# Fitting a minibinder to a helical face of PhoU

The binder covered a helical surface of PhoU, a phosphate-specific transport system accessory protein from Desulfovibrionaceae, where methionine, leucine and phenylalanine side chains lay alongside several arginines. All structures and binding effects described here were computed, and none was measured.

Target sequence: METHFHRELQKLRLTILEMAAHATTAIEDATTALIRRDVDLASKVVAGDRHINALECDVDERSLRLIALDQPMAVDLRSIVATMRLSMDLERIGDESSNIARYARFLAERPKLSGLEGLEQLTGHAVGMARKAIDSFRNGDPGSAREVLVLDRRCNEIERETRAGFMEMMRKDGDTVERALHAIFAARSLERVGDLSTNIAESVIFIEEGLNIKHSCPQKV

Starting binder, 63 residues: SEDNMTFEERAEYLTDILSDIFEDAGYSDDTFDAVEDGVQRAYEEYGEDATIVDVLEFILPVV

In silico complex, binder last:
Amino acid sequence: METHFHRELQKLRLTILEMAAHATTAIEDATTALIRRDVDLASKVVAGDRHINALECDVDERSLRLIALDQPMAVDLRSIVATMRLSMDLERIGDESSNIARYARFLAERPKLSGLEGLEQLTGHAVGMARKAIDSFRNGDPGSAREVLVLDRRCNEIERETRAGFMEMMRKDGDTVERALHAIFAARSLERVGDLSTNIAESVIFIEEGLNIKHSCPQKV
Amino acid sequence: SEDNMTFEERAEYLTDILSDIFEDAGYSDDTFDAVEDGVQRAYEEYGEDATIVDVLEFILPVV
Repeated sequence: METHFHRELQKLRLTILEMAAHATTAIEDATTALIRRDVDLASKVVAGDRHINALECDVDERSLRLIALDQPMAVDLRSIVATMRLSMDLERIGDESSNIARYARFLAERPKLSGLEGLEQLTGHAVGMARKAIDSFRNGDPGSAREVLVLDRRCNEIERETRAGFMEMMRKDGDTVERALHAIFAARSLERVGDLSTNIAESVIFIEEGLNIKHSCPQKV
Repeated sequence: SEDNMTFEERAEYLTDILSDIFEDAGYSDDTFDAVEDGVQRAYEEYGEDATIVDVLEFILPVV
């Protein structure tokens, strides 16, 4: 189909794919900076956050213009709404990556904490969820998207265990309080990346299958 | 510890320190109120025996 509307939808998809590439790099670099204590890499992540924000604004403006001027049919409106949700979720992954990078800098400037095994596990799980969600969008693959939804429970469990470990560390050694709290902040941001990855996965399923599983009747498995 | 502080002065001091930590970490908008409430609730429950962890257990769920 050659309509102006469908050409504009394809341009929006390309912008979403650009945002997805930046979000992936941001979360990968932020978590690498956190684990390797790489201040320069963390600063790069913080500096790069503005680009994703600009792309989201562009997506929002173009999406609203399409709705207002082209009076899209229900199927096409579904695509625009899903695109706007995706851009928002990807921008929020960028924001959380920037937060993680700030925590990474804070921690790297201070004596190294012990007990980071839980946090390292959480980085791998949350980054894996984000990659899988983004790949499911890129490939139009709702099967891979459903796998992301299954992974979310484990992400929450790892975050909870990691937080409990740092809380116990603070109990035993008051000198660790500020550092352990920043590690907890990083863990919370990673869990939010996991949650945002499920939002992306739900949008992929919505686009590909016409199911809105986010807000009305969540599938009980 | 703050040996020369009253109980109320210690609560205010802790609220200020925790608020600064949360604000620096990006929890800026309503953080002071949540931190102040969490400190107050921990001291009401545990008194002078309240630990920093007891306080954080009241703060973290609401920020």

## The first helix and its adjoining loop

The first mutant combined binder mutations Ala25 to Val, Tyr27 to Val and Leu56 to Met. Ala25 had touched target Tyr103 and Phe185, Tyr27 had met Phe185 and hydrogen-bonded to Arg188, and Leu56 had rested on Met167, Met170 and Leu181. It scored far below the start, which remained the working design. No reliable complex emerged, possibly because branched valines fitted poorly beside Phe185.

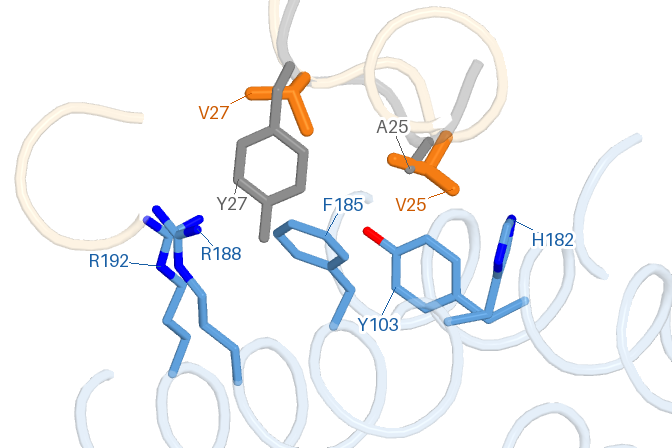
Ala25 to Val and Tyr27 to Val near target Tyr103 and Phe185, with old side chains gray, new ones orange and target residues blue. Here and below, any dashes link polar atoms that lie close in one sampled model; the discussion ignores those that don't recur across predictions.

Next, Asp20 to Ser changed a binder residue without lasting target contact, while Tyr27 to Phe removed the hydroxyl that bonded to target Arg188. The modelled interaction got stronger, and this became the working design. Phe27 still lay against target Phe185, suggesting that the ring mattered more than the hydrogen bond, although Ser20 may have contributed.

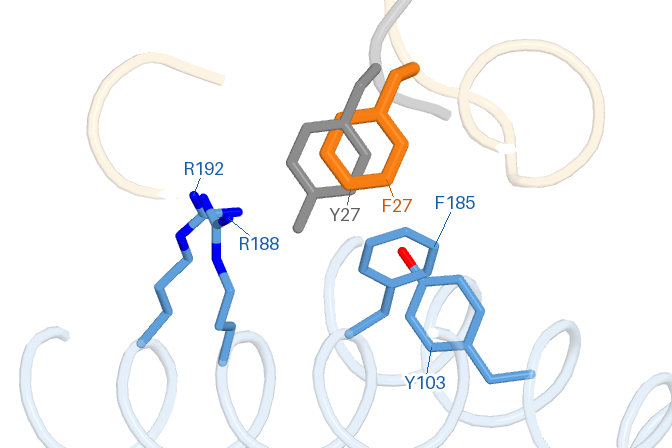
Tyr27 to Phe beside target Phe185 and Arg188.

## The aromatic contacts and the binder's tail

Phe27 to Met, Glu57 to Asp and Val63 to Ile altered the binder's partners for target Phe185, Met167 and Arg188, respectively, the last held through a backbone hydrogen bond. The mutant scored far below the working design and could not be placed with confidence. Losing the aromatic ring was one plausible cause.

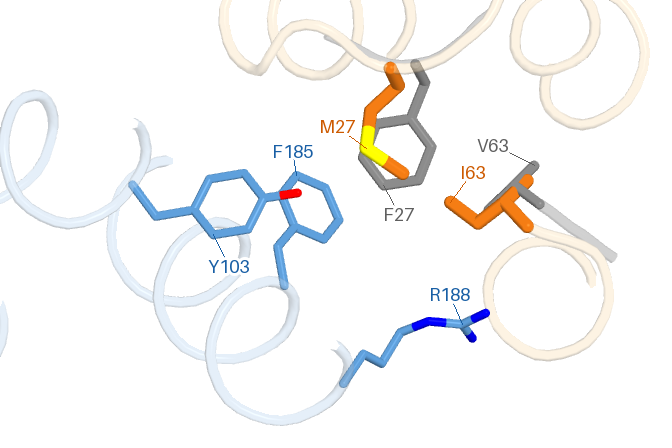
Val63 to Ile and Phe27 to Met with target Phe185 and Arg188.

Another mutant carried Ile21 to Val, Phe27 to Tyr and Val63 to Ser, at residues contacting target Glu178, Phe185 and Arg188, respectively. The modelled interaction became much weaker, and its geometry was uncertain. Tyrosine had been accommodated at position 27 before, so the shortened residue 21 or the polar tail seemed likelier causes.

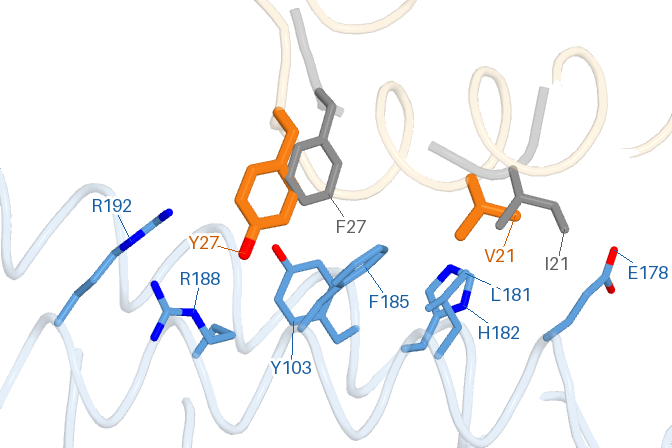
Ile21 to Val and Phe27 to Tyr near target Glu178, Leu181 and Phe185.

Tyr43 to Phe affected a second-helix residue with no regular target partner, and Val63 to Ala trimmed the residue whose backbone bonded to target Arg188. The pair scored below the working design. Ala63 only grazed Arg188, binder Phe22 lost target Leu181, and binder Leu60 gained target Ile184. Valine may have helped position the tail's backbone, though its effect was not isolated.

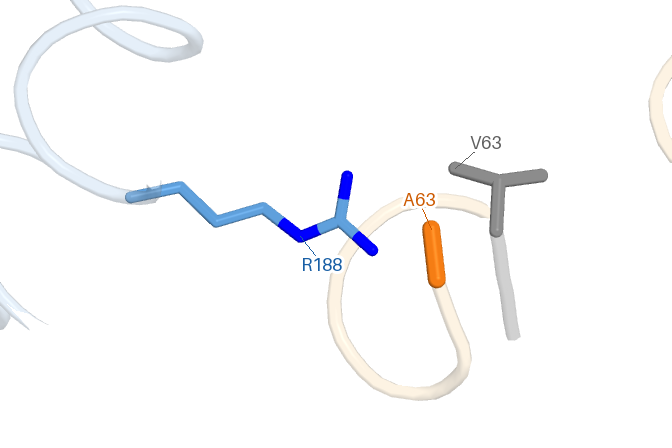
Val63 to Ala beside target Arg188.

Val63 to Ala appeared again with Phe22 to Trp and Glu57 to Asp. Binder Phe22 had nestled against target Leu181 and Phe185, and Glu57 against Met167. This mutant fell far below the working design, with no dependable placement. Tryptophan may have been too bulky for the site, adding to any cost at the tail.

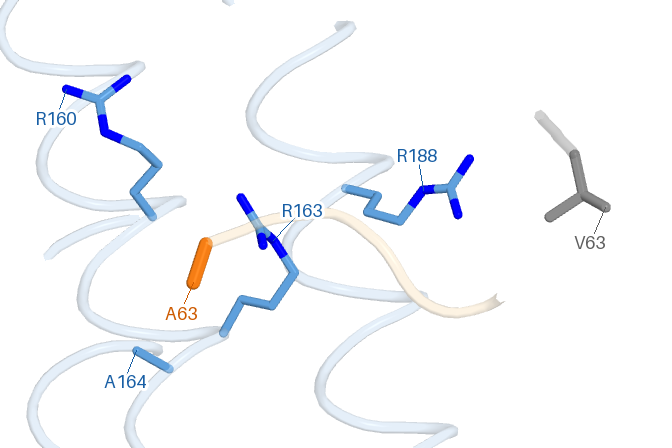
Val63 to Ala near target Arg163 and Arg188, with the mutant laid onto the earlier design's pose.

Ile21 to Leu, Phe22 to Leu and Glu57 to Ala reshaped side chains that together touched target Glu178, Leu181, Phe185 and Met167. The modelled interaction weakened greatly, and the binder found no clear position. Both leucines preserved hydrophobic character, hinting that shape mattered too, although alanine also removed much of the side chain facing Met167.

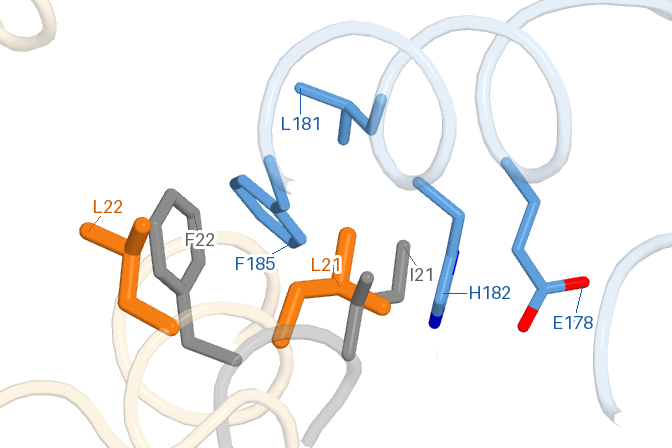
Ile21 to Leu and Phe22 to Leu near target Glu178, Leu181 and Phe185.

## The third helix and the methionine patch

Asp24 to Asn, Thr51 to Asn and Glu57 to Asn came together. Of the old residues, only Glu57 had a consistent partner, target Met167. The mutant scored above the working design and replaced it. Asn51 lightly brushed target Arg171, Asn57 only skimmed Met167, and Asn24 had no regular contact. Binder Ala25 gained target His182, Ile52 moved from target Val177 to Met170, and Leu60 lost Met167. This repacking or the removal of two negative charges may have helped.

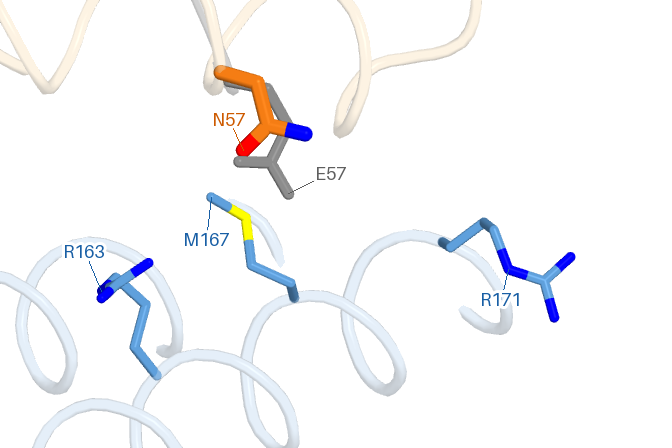
Glu57 to Asn near target Arg163, Met167 and Arg171.

On that background came Asn4 to Asp, Asn57 to Glu and Val63 to Ala. Asn4 had no steady partner, Asn57 skimmed target Met167, and Val63 bonded to target Arg188. The modelled interaction got much weaker, leaving no trustworthy contacts to inspect. The result was consistent with a cost from trimming Val63, perhaps compounded by added negative charge.

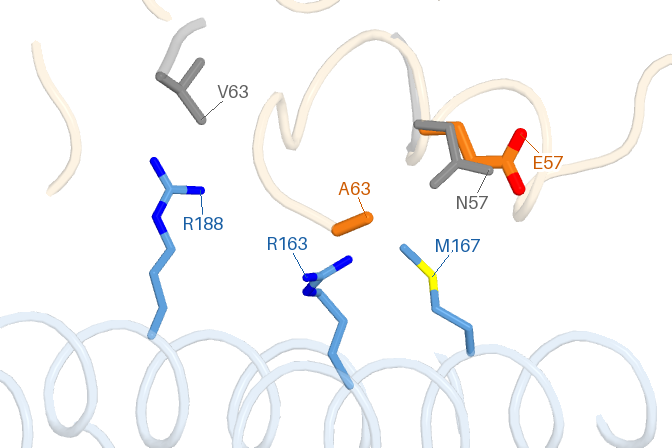
Val63 to Ala and Asn57 to Glu near target Met167 and Arg188, with the mutant laid onto the earlier design's pose.

Asn51 to Phe and Val63 to Phe put rings where the binder had brushed target Arg171 and bonded to Arg188. This mutant scored far below the working design, and its placement was unresolved. Aromatic rings can stack on arginine, but these loop positions may not have suited such bulk.

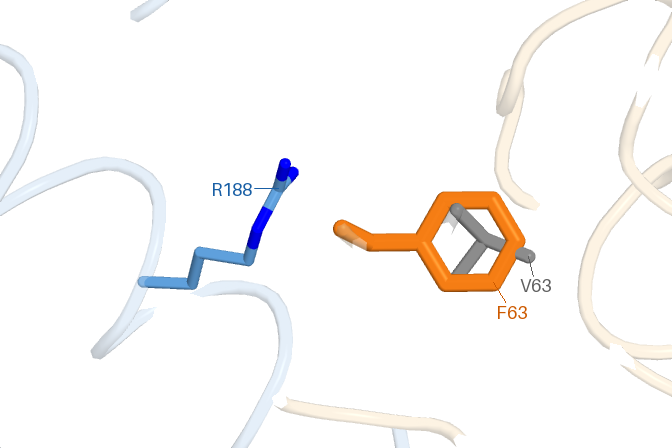
Val63 to Phe beside target Arg188.

Phe27 to Glu, Ile52 to Leu and Asn57 to Gln changed residues touching target Phe185, Met170 and, faintly, Met167. The modelled interaction was far weaker, with no convincing complex. Placing a carboxylate where a ring had met the nonpolar Phe185 seemed the likeliest liability.

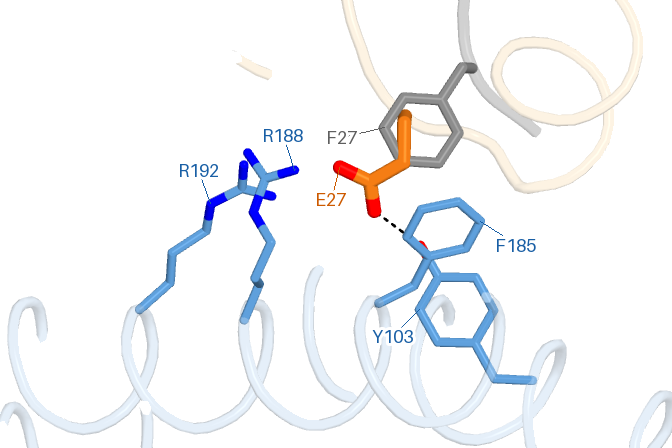
Phe27 to Glu near target Phe185, Arg188 and Arg192.

Ile21 to Val, Val53 to Ala and Asn57 to Leu followed. Ile21 had contacted target Glu178 and Leu181, Val53 had met Met167 and Arg171, and Asn57 had grazed Met167. The combination scored far below the working design and gave no reliable arrangement. Shortening two interface side chains may have left gaps under both contacting helices.

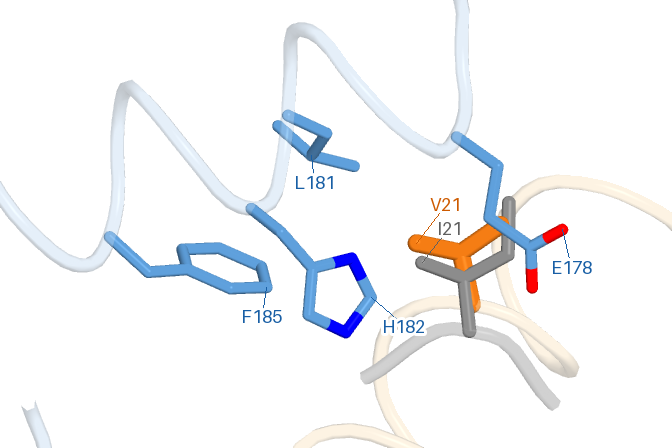
Ile21 to Val near target Glu178 and Leu181.

## The hydrophobic center and its surroundings

Ser19 to Ile, Gln40 to Glu and Glu44 to Asp involved binder residues in the first and second helices, none in sustained contact with PhoU. The modelled interaction got stronger, and all three mutations entered the working design. The new residues also lacked steady partners, so contacts did not explain the gain.

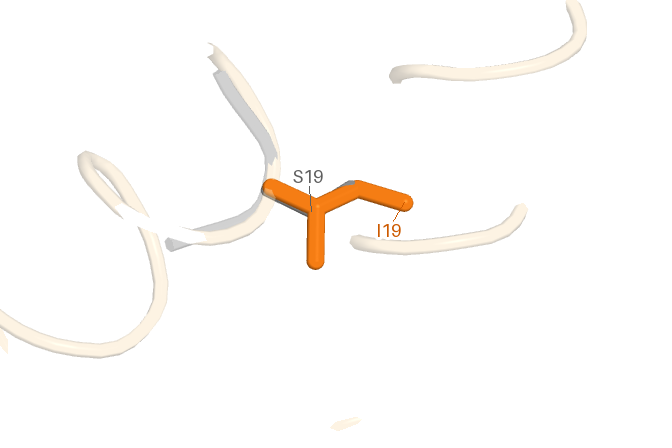
Ser19 to Ile, with no target residue close enough to draw.

Phe22 to Ser replaced the ring lying against target Leu181 and Phe185, while Asn24 to Arg lengthened a residue without a regular partner. The mutant scored far below the working design. The binder shifted, and Ser22 held no lasting contact. Arg24 lay against target Phe106, hydrogen-bonded to His182 and made a backbone hydrogen bond with Arg102. Binder Tyr13 reached target Val177, and Ile17 reached Glu178 and Leu181, but Ile21 lost Glu178, and Ala25 lost His182 and Phe185. The new contacts apparently could not make up for the disrupted packing around Phe185.

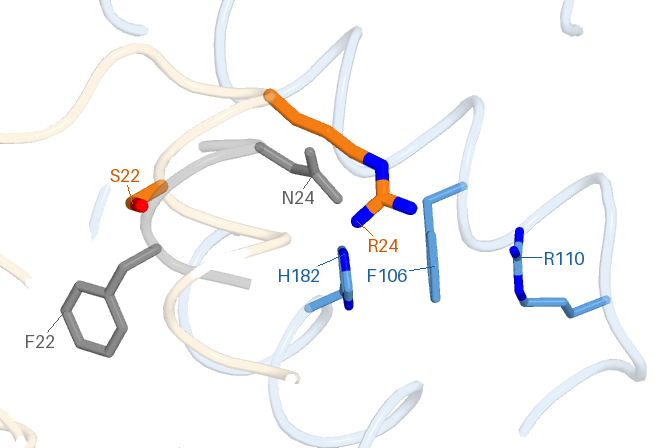
Asn24 to Arg and Phe22 to Ser with target Phe106, Arg110 and His182, the old binder laid onto the new pose.

Phe22 to Met and Phe27 to Val replaced both rings contacting target Phe185. With them came Leu60 to Ile, at a residue that again touched target Met167 and bonded through its backbone to Arg188. The modelled interaction weakened sharply, and no clear binding mode emerged. Aliphatic side chains may have been poor substitutes for the rings, or isoleucine's branching may have disturbed the third helix.

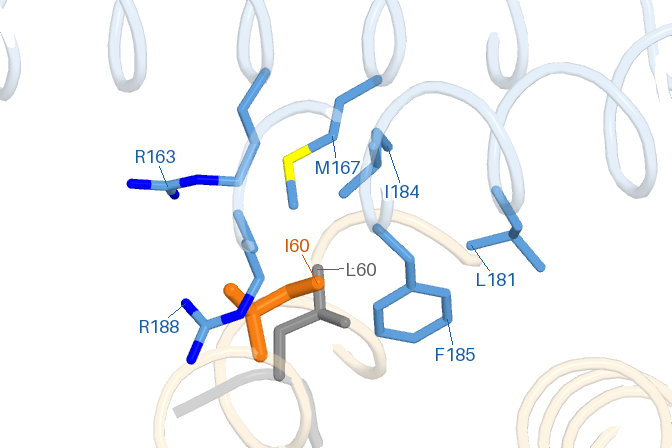
Leu60 to Ile near target Met167, Ile184 and Arg188.

Ile17 to Leu and Ser28 to Pro altered the first helix and the following loop, where neither old residue consistently touched the target. The mutant scored above the working design and took its place. Neither new residue made steady contact, but binder Ala25 gained a backbone hydrogen bond to target Arg102. Leucine generally suits helices and proline restricts loops, so the pair may have steadied the nearby backbone.

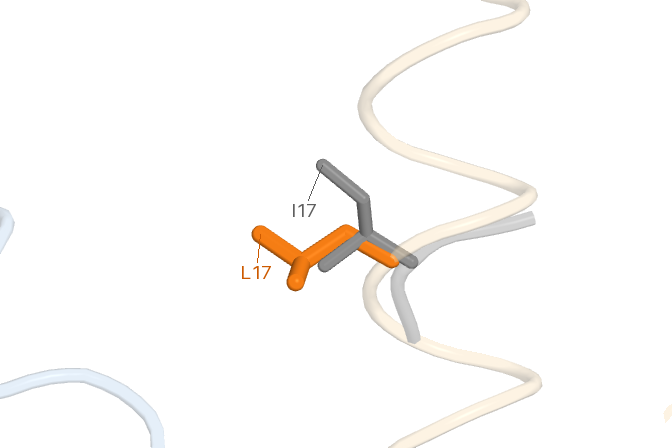
Ile17 to Leu, with no target residue close enough to draw.

## The whole interface

That mutant was the best design overall, scoring far above the start with a confidently predicted interface. It carried Ile17 to Leu, Ser19 to Ile, Asp20 to Ser, Asp24 to Asn, Tyr27 to Phe, Ser28 to Pro, Gln40 to Glu, Glu44 to Asp, Thr51 to Asn and Glu57 to Asn.

Final binder: SEDNMTFEERAEYLTDLLISIFENAGFPDDTFDAVEDGVERAYDEYGEDANIVDVLNFILPVV

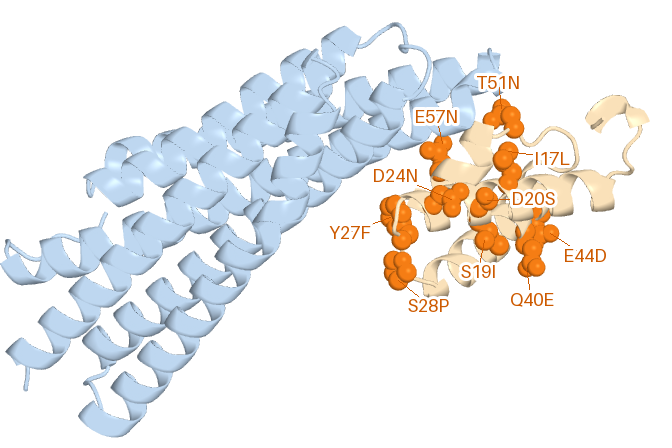
The final complex, with the target pale blue, the binder pale orange and side chains that differ from the start as orange spheres.

The predictions favored phenylalanine at binder positions 22 and 27 against target Phe185, with Ile21 over target Glu178 and Leu181 and a small Ala25 beside His182. Along the third helix, they favored keeping aliphatic Ile52, Val53, Leu56 and Leu60 over the target's Met167 and Met170 patch, with neutral asparagines at 51 and 57. Binder Leu60 and Val63 supplied backbone hydrogen bonds to target Arg188.

Mutants that replaced Ile21, Phe22 or Val63, or removed the ring at position 27, all scored lower, although each carried other mutations too. Stronger predicted binding came from preserving the shapes at the hydrophobic center while adjusting its rim and the supporting scaffold.